# Mutating a minibinder against a SnoaL-like protein

The target was a SnoaL-like domain-containing protein from a Syntrophomonadaceae bacterium. Its site combined several helices with neighboring strands and loops, forming a hydrophobic surface bordered by charged side chains.

Target sequence: MGNEKRENLIIKLAMNFDNDLESKNLEKLPAYFSDDCQIELLGRTLKGREGIGEWLAWLFDNYDELRFVIINVIVKGNILFEEYAFSAVTSDGTKIQSRQAEVIEFDQCNKIRNLRLYFDRIDFAGNLLQHSVSKQEAATIK

Starting binder sequence: MFKKYPEFVQNAETVEEAIENTREYIEALRERIEYYKKHGRQSAPLEIQLDIAEILLRMLEEYKAQQ

In silico complex, binder last:
Amino acid sequence: MGNEKRENLIIKLAMNFDNDLESKNLEKLPAYFSDDCQIELLGRTLKGREGIGEWLAWLFDNYDELRFVIINVIVKGNILFEEYAFSAVTSDGTKIQSRQAEVIEFDQCNKIRNLRLYFDRIDFAGNLLQHSVSKQEAATIK
Amino acid sequence: MFKKYPEFVQNAETVEEAIENTREYIEALRERIEYYKKHGRQSAPLEIQLDIAEILLRMLEEYKAQQ
């Protein structure tokens, strides 16, 4: 497969992957990854489909809605760089917003072998703090 | 009882209660991490959750200290 054809396929795989994340499709998501895959985030490494699946299950259990708005995508050979605006909503309507970047390396079977995800970990905490403060303020007025 | 992130904060009525609930969640999560490590199960998924919860706790404590 020529580089241009492979790069077009990689873009399609990344788009399909994002769609399956938004749909919380735990049945399809492991198949995007190689058996010896890794995801790196927040200074930690999730190893294999099992580690990744456990993290995704937690993510889906704690957020009712996930959205990815793509800002930039660059592919060179088997490496994809992606920048996006991530958003999620908790069960009581608290919104999480996080500008994220990722670097994905695909193996020769076009499976994700390595994914390095970059974001500010405060993005997941700040709105929960504000929710607690607002709730306390409403209670003290009474 | 072990509560899901972020429900333990969302169900609190005060910042002090949110702090107490977050500390309880963190303690339970650390015990679960140690259990995973003892039984050869990778703990990184839980450690990521712990990292996020610890930041939230620090932010809540800093807010409270400024009241």

The 67-residue binder met the site mainly through its second helix, helped by its loops. All structures and binding outcomes here were computed rather than measured. Each mutant was built on the best binder so far, called the template, and compared with it.

## Mutant 1

Helix 2 took two mutations, proline 45 to threonine and aspartate 51 to serine. The proline had rested on target Leu46, and the aspartate had formed a salt bridge with target Arg44. The mutant matched the template in predicted binding and was not kept. Thr45 lay against target Trp55 and Trp58, while Ser51 hydrogen-bonded to target Arg121, so gains may have offset losses.

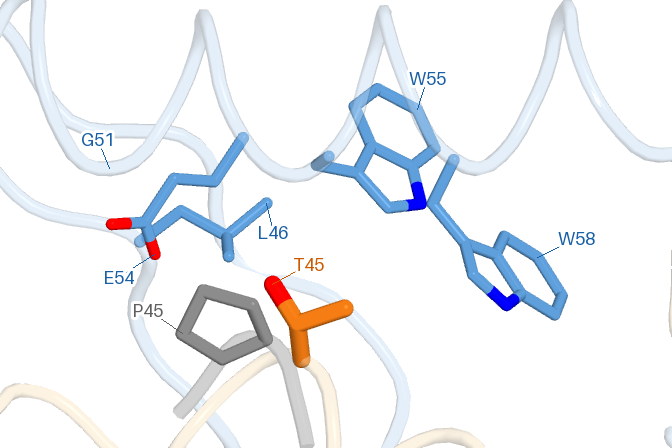
Proline 45 to threonine, with the old side chain gray, the new one orange, and target residues including Leu46, Trp55 and Trp58 blue. In every panel, a dashed line is a polar contact in that particular model; some don't hold up in repeat predictions, and the text doesn't count them.

## Mutant 2

Glutamine 49 to leucine altered a helix 2 residue that had both touched and hydrogen-bonded to target Trp58. Computationally, this mutant bound less favorably than the template. Leucine still reached the ring but could not form the hydrogen bond, which probably mattered.

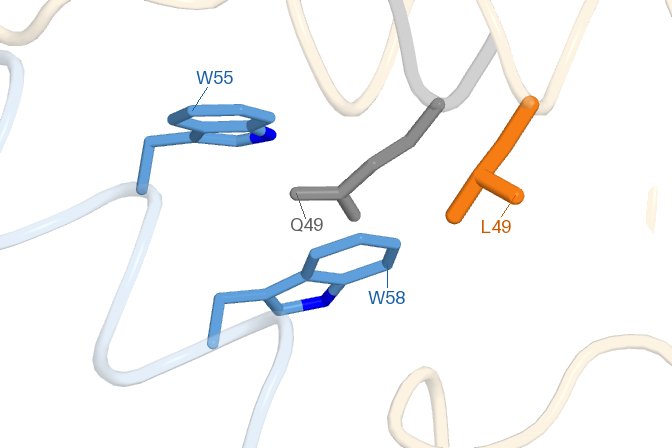
Glutamine 49 to leucine, beside target Trp55 and Trp58.

## Mutant 3

Glutamine 42 to serine shortened a loop residue that had leaned on target Lys47 and hydrogen-bonded to its backbone. Binding was expected to fall sharply relative to the template. No reliable bound arrangement emerged, though serine may simply have been too short to reach that backbone.

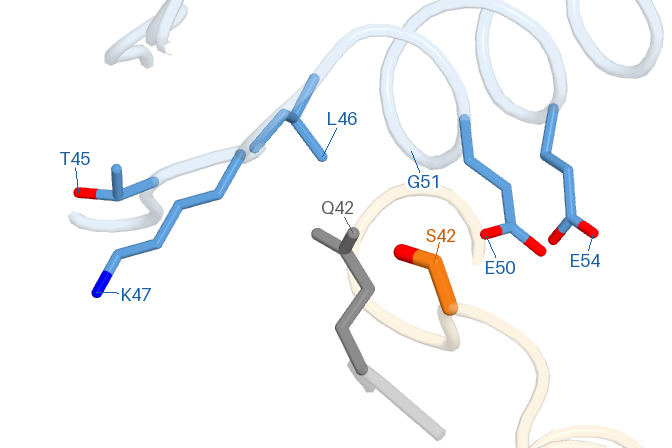
Glutamine 42 to serine, near target Leu46 and Lys47.

## Mutant 4

Glutamate 47 to leucine and aspartate 51 to isoleucine replaced two helix 2 acids, both salt-bridged to target Arg44. After these mutations, the binder was predicted to bind far more loosely. It could not be placed with confidence. Leaving the arginine without either charged partner was a plausible cause, but the two effects could not be separated.

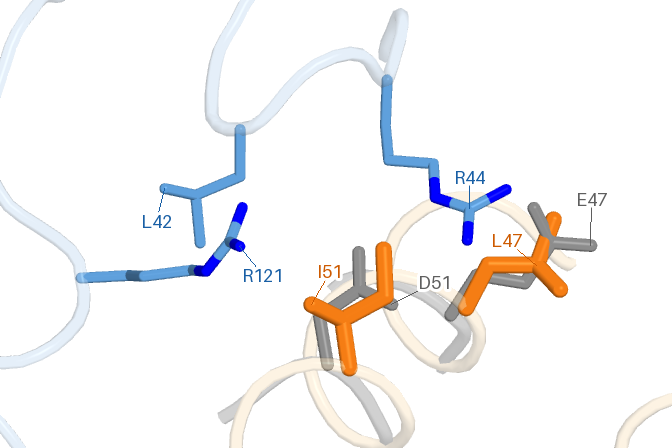
Glutamate 47 to leucine and aspartate 51 to isoleucine, overlaid on the template's pose near target Leu42, Arg44 and Arg121.

## Mutant 5

Glutamine 49 to glutamate came with leucine 60 to phenylalanine. These helix 2 positions had contacted target Trp58 and Leu129, respectively. The predicted effect on binding was unfavorable. Phe60 added contact with target Ser132, while Glu49 stayed against Trp58 without the hydrogen bond. That loss echoed mutant 2, although the phenylalanine could also have contributed.

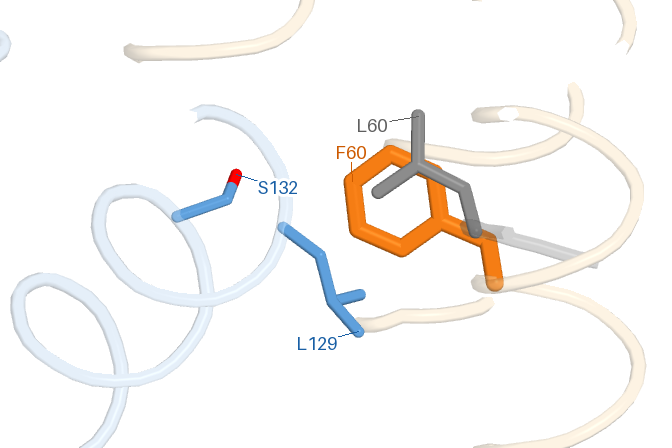
Leucine 60 to phenylalanine, beside target Leu129 and Ser132.

## Mutant 6

Tyrosine 5 to phenylalanine, in the N-terminal loop, accompanied leucine 56 to isoleucine in helix 2. Both old residues had touched target Leu128, and the leucine also Ala125 and Leu129. This mutant underperformed the template in modelled binding. Both new side chains only grazed the target, and binder Arg41 lost its salt bridge to target Glu54, suggesting a wider loosening of the fit.

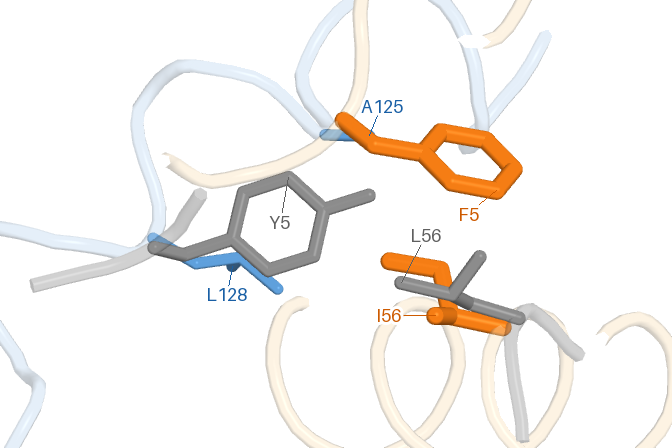
Tyrosine 5 to phenylalanine and leucine 56 to isoleucine near target Ala125 and Leu128, with the old binder overlaid on the new pose.

## Mutant 7

Methionine 59 to glycine removed a helix 2 side chain that had spanned target Ile122, Ala125, Gly126 and Leu129. Computationally, the mutant bound comparably to the template, which stayed in place. Gly59 merely brushed Leu129, while binder Tyr63 gained a hydrogen bond to target Glu137. The contacts did not fully explain this tolerance.

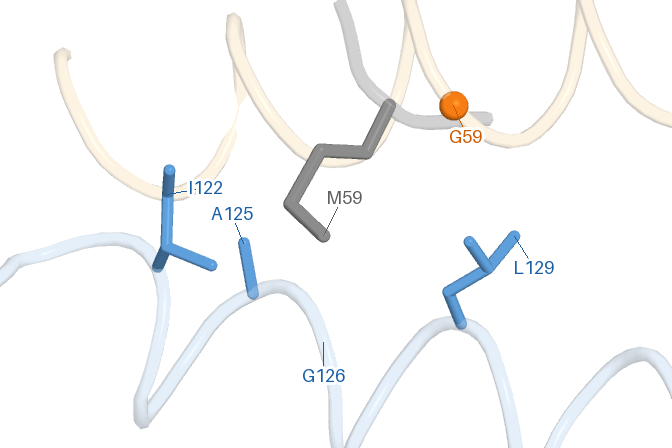
Methionine 59 to glycine, facing target Ile122, Ala125, Gly126 and Leu129.

## Mutant 8

Methionine 59 to leucine put a branched side chain over the same target patch. Binding was expected to decrease relative to the template. Leucine retained only target Ala125 and Leu129. Since glycine had been tolerated, an awkward shape seemed a likelier cause than lost contact alone.

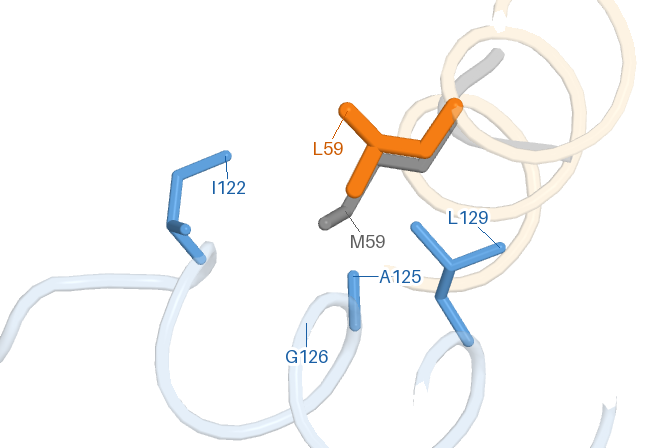
Methionine 59 to leucine, facing target Ile122, Ala125, Gly126 and Leu129.

## Mutant 9

Tyrosine 36 to glutamate in helix 1 was paired with isoleucine 48 to valine in helix 2. The tyrosine had skimmed target Glu54, and the isoleucine had sat against target Leu41, Arg44 and Trp55. Afterward, the binder was predicted to bind much as before, and the template stood. Glu36 made no lasting contact and Val48 only light ones, suggesting some tolerance for a smaller residue at 48.

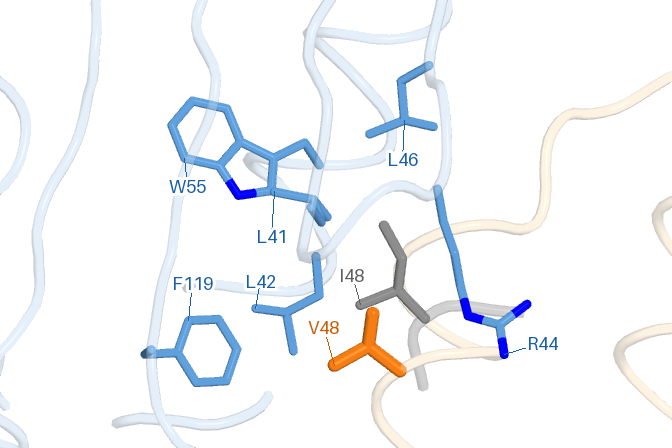
Isoleucine 48 to valine, among target Leu41, Leu42, Arg44 and Trp55.

## Mutant 10

Alanine 44 to methionine and glutamate 47 to arginine both lay in helix 2. The alanine had scarcely reached target Thr45 and Leu46, while the glutamate had paired with target Arg44. The computed effect on binding was strongly unfavorable. No dependable complex was obtained. Repulsion between the arginines was plausible, as was crowding by methionine.

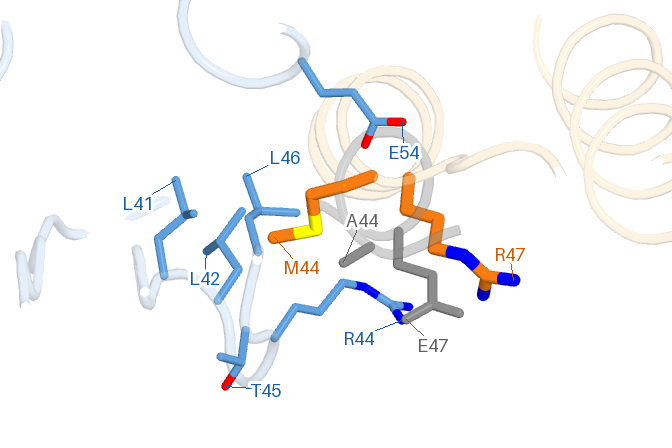
Alanine 44 to methionine and glutamate 47 to arginine, near target Arg44, Thr45 and Leu46.

## Mutant 11

Isoleucine 55 to aspartate changed a helix 2 residue that had nestled against target Arg121 and Ala125. The mutant fell far short of the template in predicted binding. Its placement was uncertain. Despite the nearby arginine, this spot probably needed a nonpolar side chain, since shielding a charge from water is costly.

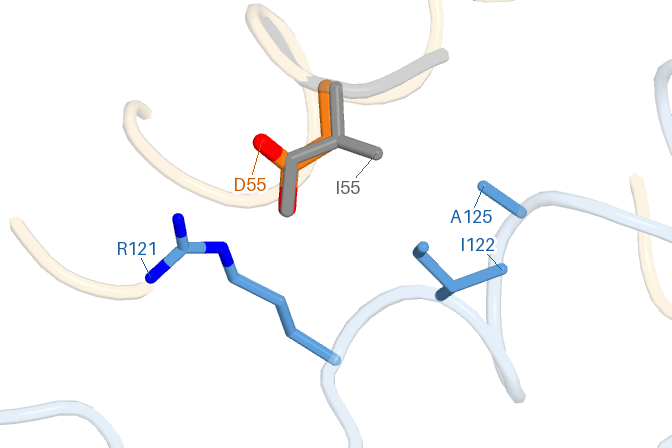
Isoleucine 55 to aspartate, overlaid on the template's pose beside target Arg121, Ile122 and Ala125.

## Mutant 12

Glutamine 10 to methionine was combined with isoleucine 55 to valine. The loop glutamine had touched target Asp92 and His131, with a backbone hydrogen bond to Lys135, and the isoleucine had met target Arg121 and Ala125. Computationally, this mutant bound more favorably, and it became the template.

Met10 kept the His131 and Lys135 contacts, while Val55 held its partners and added target Ile122. Binder Tyr5 and Pro6 also gained contacts with target Asn62. Loop and helix may have settled more closely, but neither mutation could be credited alone.

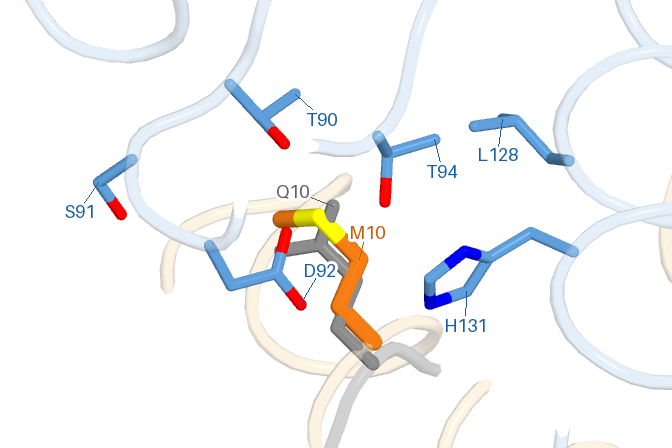
Glutamine 10 to methionine, near target Asp92 and His131.

## Mutant 13

Methionine 10 to glutamine came with methionine 59 to leucine. The first methionine had contacted target His131 and Lys135, and the second Ile122, Ala125 and Leu129. Binding was expected to drop relative to the new template. Gln10 hydrogen-bonded to target Thr90 and Asp92, but Leu59 held only Ala125. This leucine had already been unfavorable alone, so the glutamine's role remained unclear.

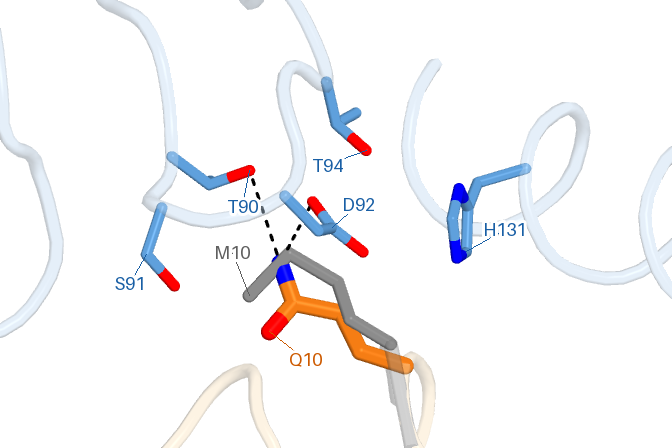
Methionine 10 to glutamine, near target Thr90, Asp92 and His131.

## Mutant 14

Glutamine 42 to methionine was joined by isoleucine 48 to valine. The glutamine had bonded to the backbone of target Lys47, and the isoleucine had touched target Leu41, Arg44, Leu46 and Trp55. After these mutations, the binder was predicted to bind more loosely. Met42 lay on target Leu46 and Gly51, while Val48 kept Leu41 and Arg44. Mutants 3 and 9 pointed to the missing hydrogen bond as the likelier cause.

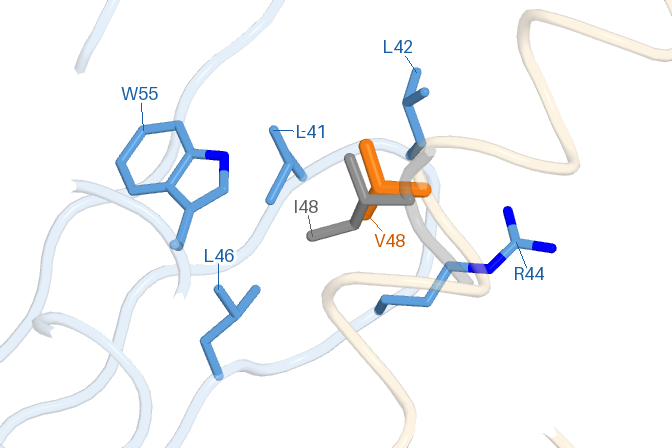
Isoleucine 48 to valine, among target Leu41, Arg44, Leu46 and Trp55.

## Mutant 15

Alanine 18 to aspartate changed a helix 1 residue that had only brushed target Ser132. The predicted effect on binding was favorable, and this mutant became the template. Asp18 pressed against Ser132 and hydrogen-bonded to it, while binder Met10 gained backbone hydrogen bonds to target Asp92 and His131. A carboxylate suits a serine hydroxyl, and these gains apparently outweighed the lost contacts between binder Lys4 and target Asp61.

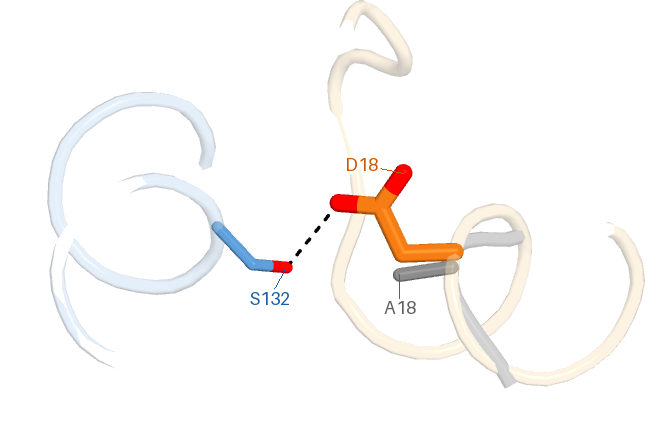
Alanine 18 to aspartate, beside target Ser132.

## Mutant 16

Tyrosine 25 to tryptophan and tyrosine 63 to tryptophan enlarged one ring on each helix. The first tyrosine had grazed target Trp58, and the second had rested on target Leu129 and Val133. The mutant underperformed the template in predicted binding. Trp25 found no steady partner, and Trp63 kept the same ones. Binder Tyr5 lost contact with target Glu54 and Trp58, so the added bulk may have shifted the fit elsewhere.

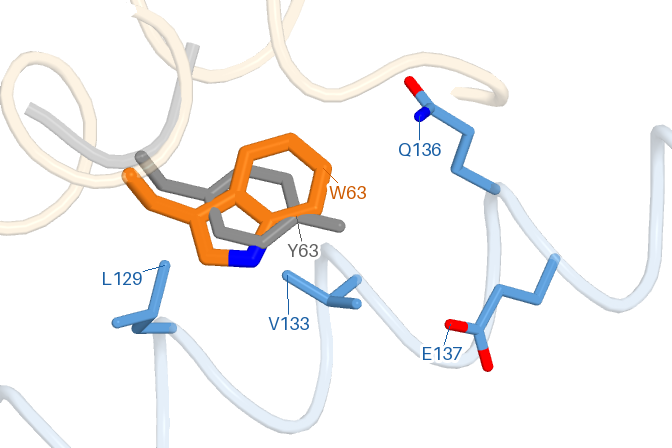
Tyrosine 63 to tryptophan, near target Leu129 and Val133.

## Mutant 17

Isoleucine 52 to tyrosine altered a central helix 2 residue seated among target Leu42, Arg121 and Phe124. Computationally, the mutant bound far less favorably than the template. Tyr52 reached target Trp58 and Phe119 but left Phe124, and binder Met10 and Asp18 lost some contacts. The large ring probably displaced the binder.

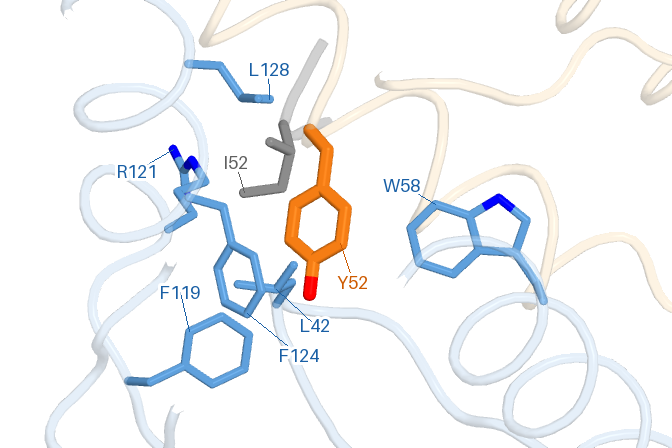
Isoleucine 52 to tyrosine, among target Leu42, Trp58, Phe119, Arg121 and Phe124.

## Mutant 18

Aspartate 51 to glutamate came with valine 55 to isoleucine. In this template, the aspartate had bridged target Arg44 and Arg121, and the valine had touched target Arg121, Ile122 and Ala125. Binding was expected to increase, and both mutations were carried forward. Glu51 kept both salt bridges, Ile55 kept the same neighbors, and binder Tyr5 gained contacts with target Ala57 and Asp61. The longer acid may have reached the arginines more comfortably, or isoleucine may have filled its space better.

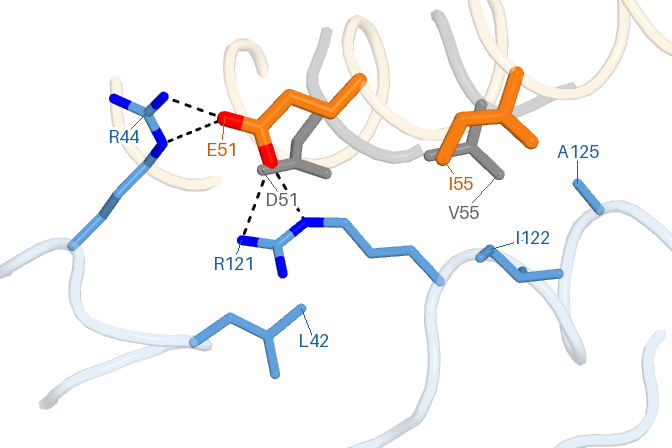
Aspartate 51 to glutamate and valine 55 to isoleucine, near target Arg44, Arg121, Ile122 and Ala125.

## Mutant 19

Isoleucine 52 to methionine replaced a side chain that by then touched target Phe119, Arg121, Phe124 and Ala125. After this mutation, the binder was predicted to bind more loosely. Met52 traded Phe119 and Ala125 for target Leu42, and binder Tyr5 lost hydrogen bonds to target Glu54 and Asp61. As with tyrosine, a longer side chain seemed to fit less well than compact isoleucine.

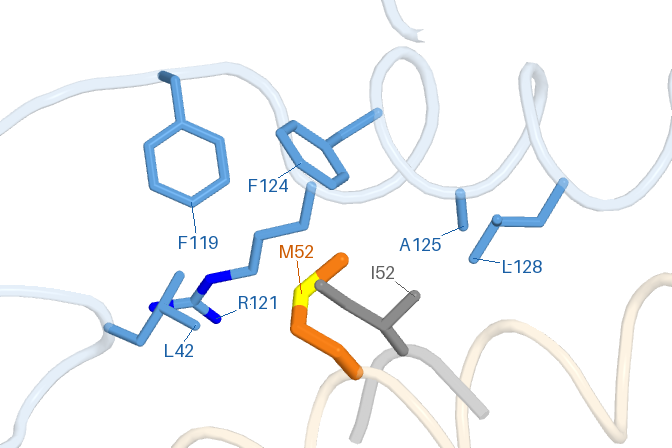
Isoleucine 52 to methionine, among target Leu42, Phe119, Arg121 and Phe124.

## The final design and what the target wants

Mutant 18 was the best design, with predicted binding far better than the start and a confidently modelled interface. It carried glutamine 10 to methionine, alanine 18 to aspartate and aspartate 51 to glutamate, position 55 having returned to isoleucine.

Final binder sequence: MFKKYPEFVMNAETVEEDIENTREYIEALRERIEYYKKHGRQSAPLEIQLEIAEILLRMLEEYKAQQ

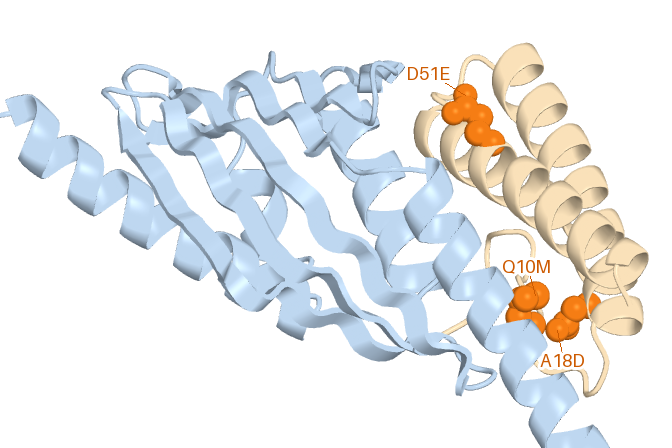
The final complex, with the target pale blue, the binder pale orange, and side chains that differ from the start as orange spheres.

The predictions favored a hydrophobic face on helix 2, formed by binder Ile48, Ile52, Ile55, Leu56, Met59 and Leu60. Position 52 did best with compact isoleucine, and position 55 accepted isoleucine or valine. Alongside this face, they favored acids at binder positions 47 and 51, facing target Arg44 and, for 51, Arg121 too. Hydrogen-bonding side chains were preferred at the edges: binder Gln42 to the target's Lys47 backbone, Gln49 beside target Trp58, and Asp18 to target Ser132. Binder Tyr5 and Met10 held the N-terminal loop against the target.

The predictions argued against a large ring or longer chain at binder position 52, an acid at 55, leucine at 59, and replacing the glutamines at 42 and 49. Paired mutations that removed binder Glu47 also fared very poorly.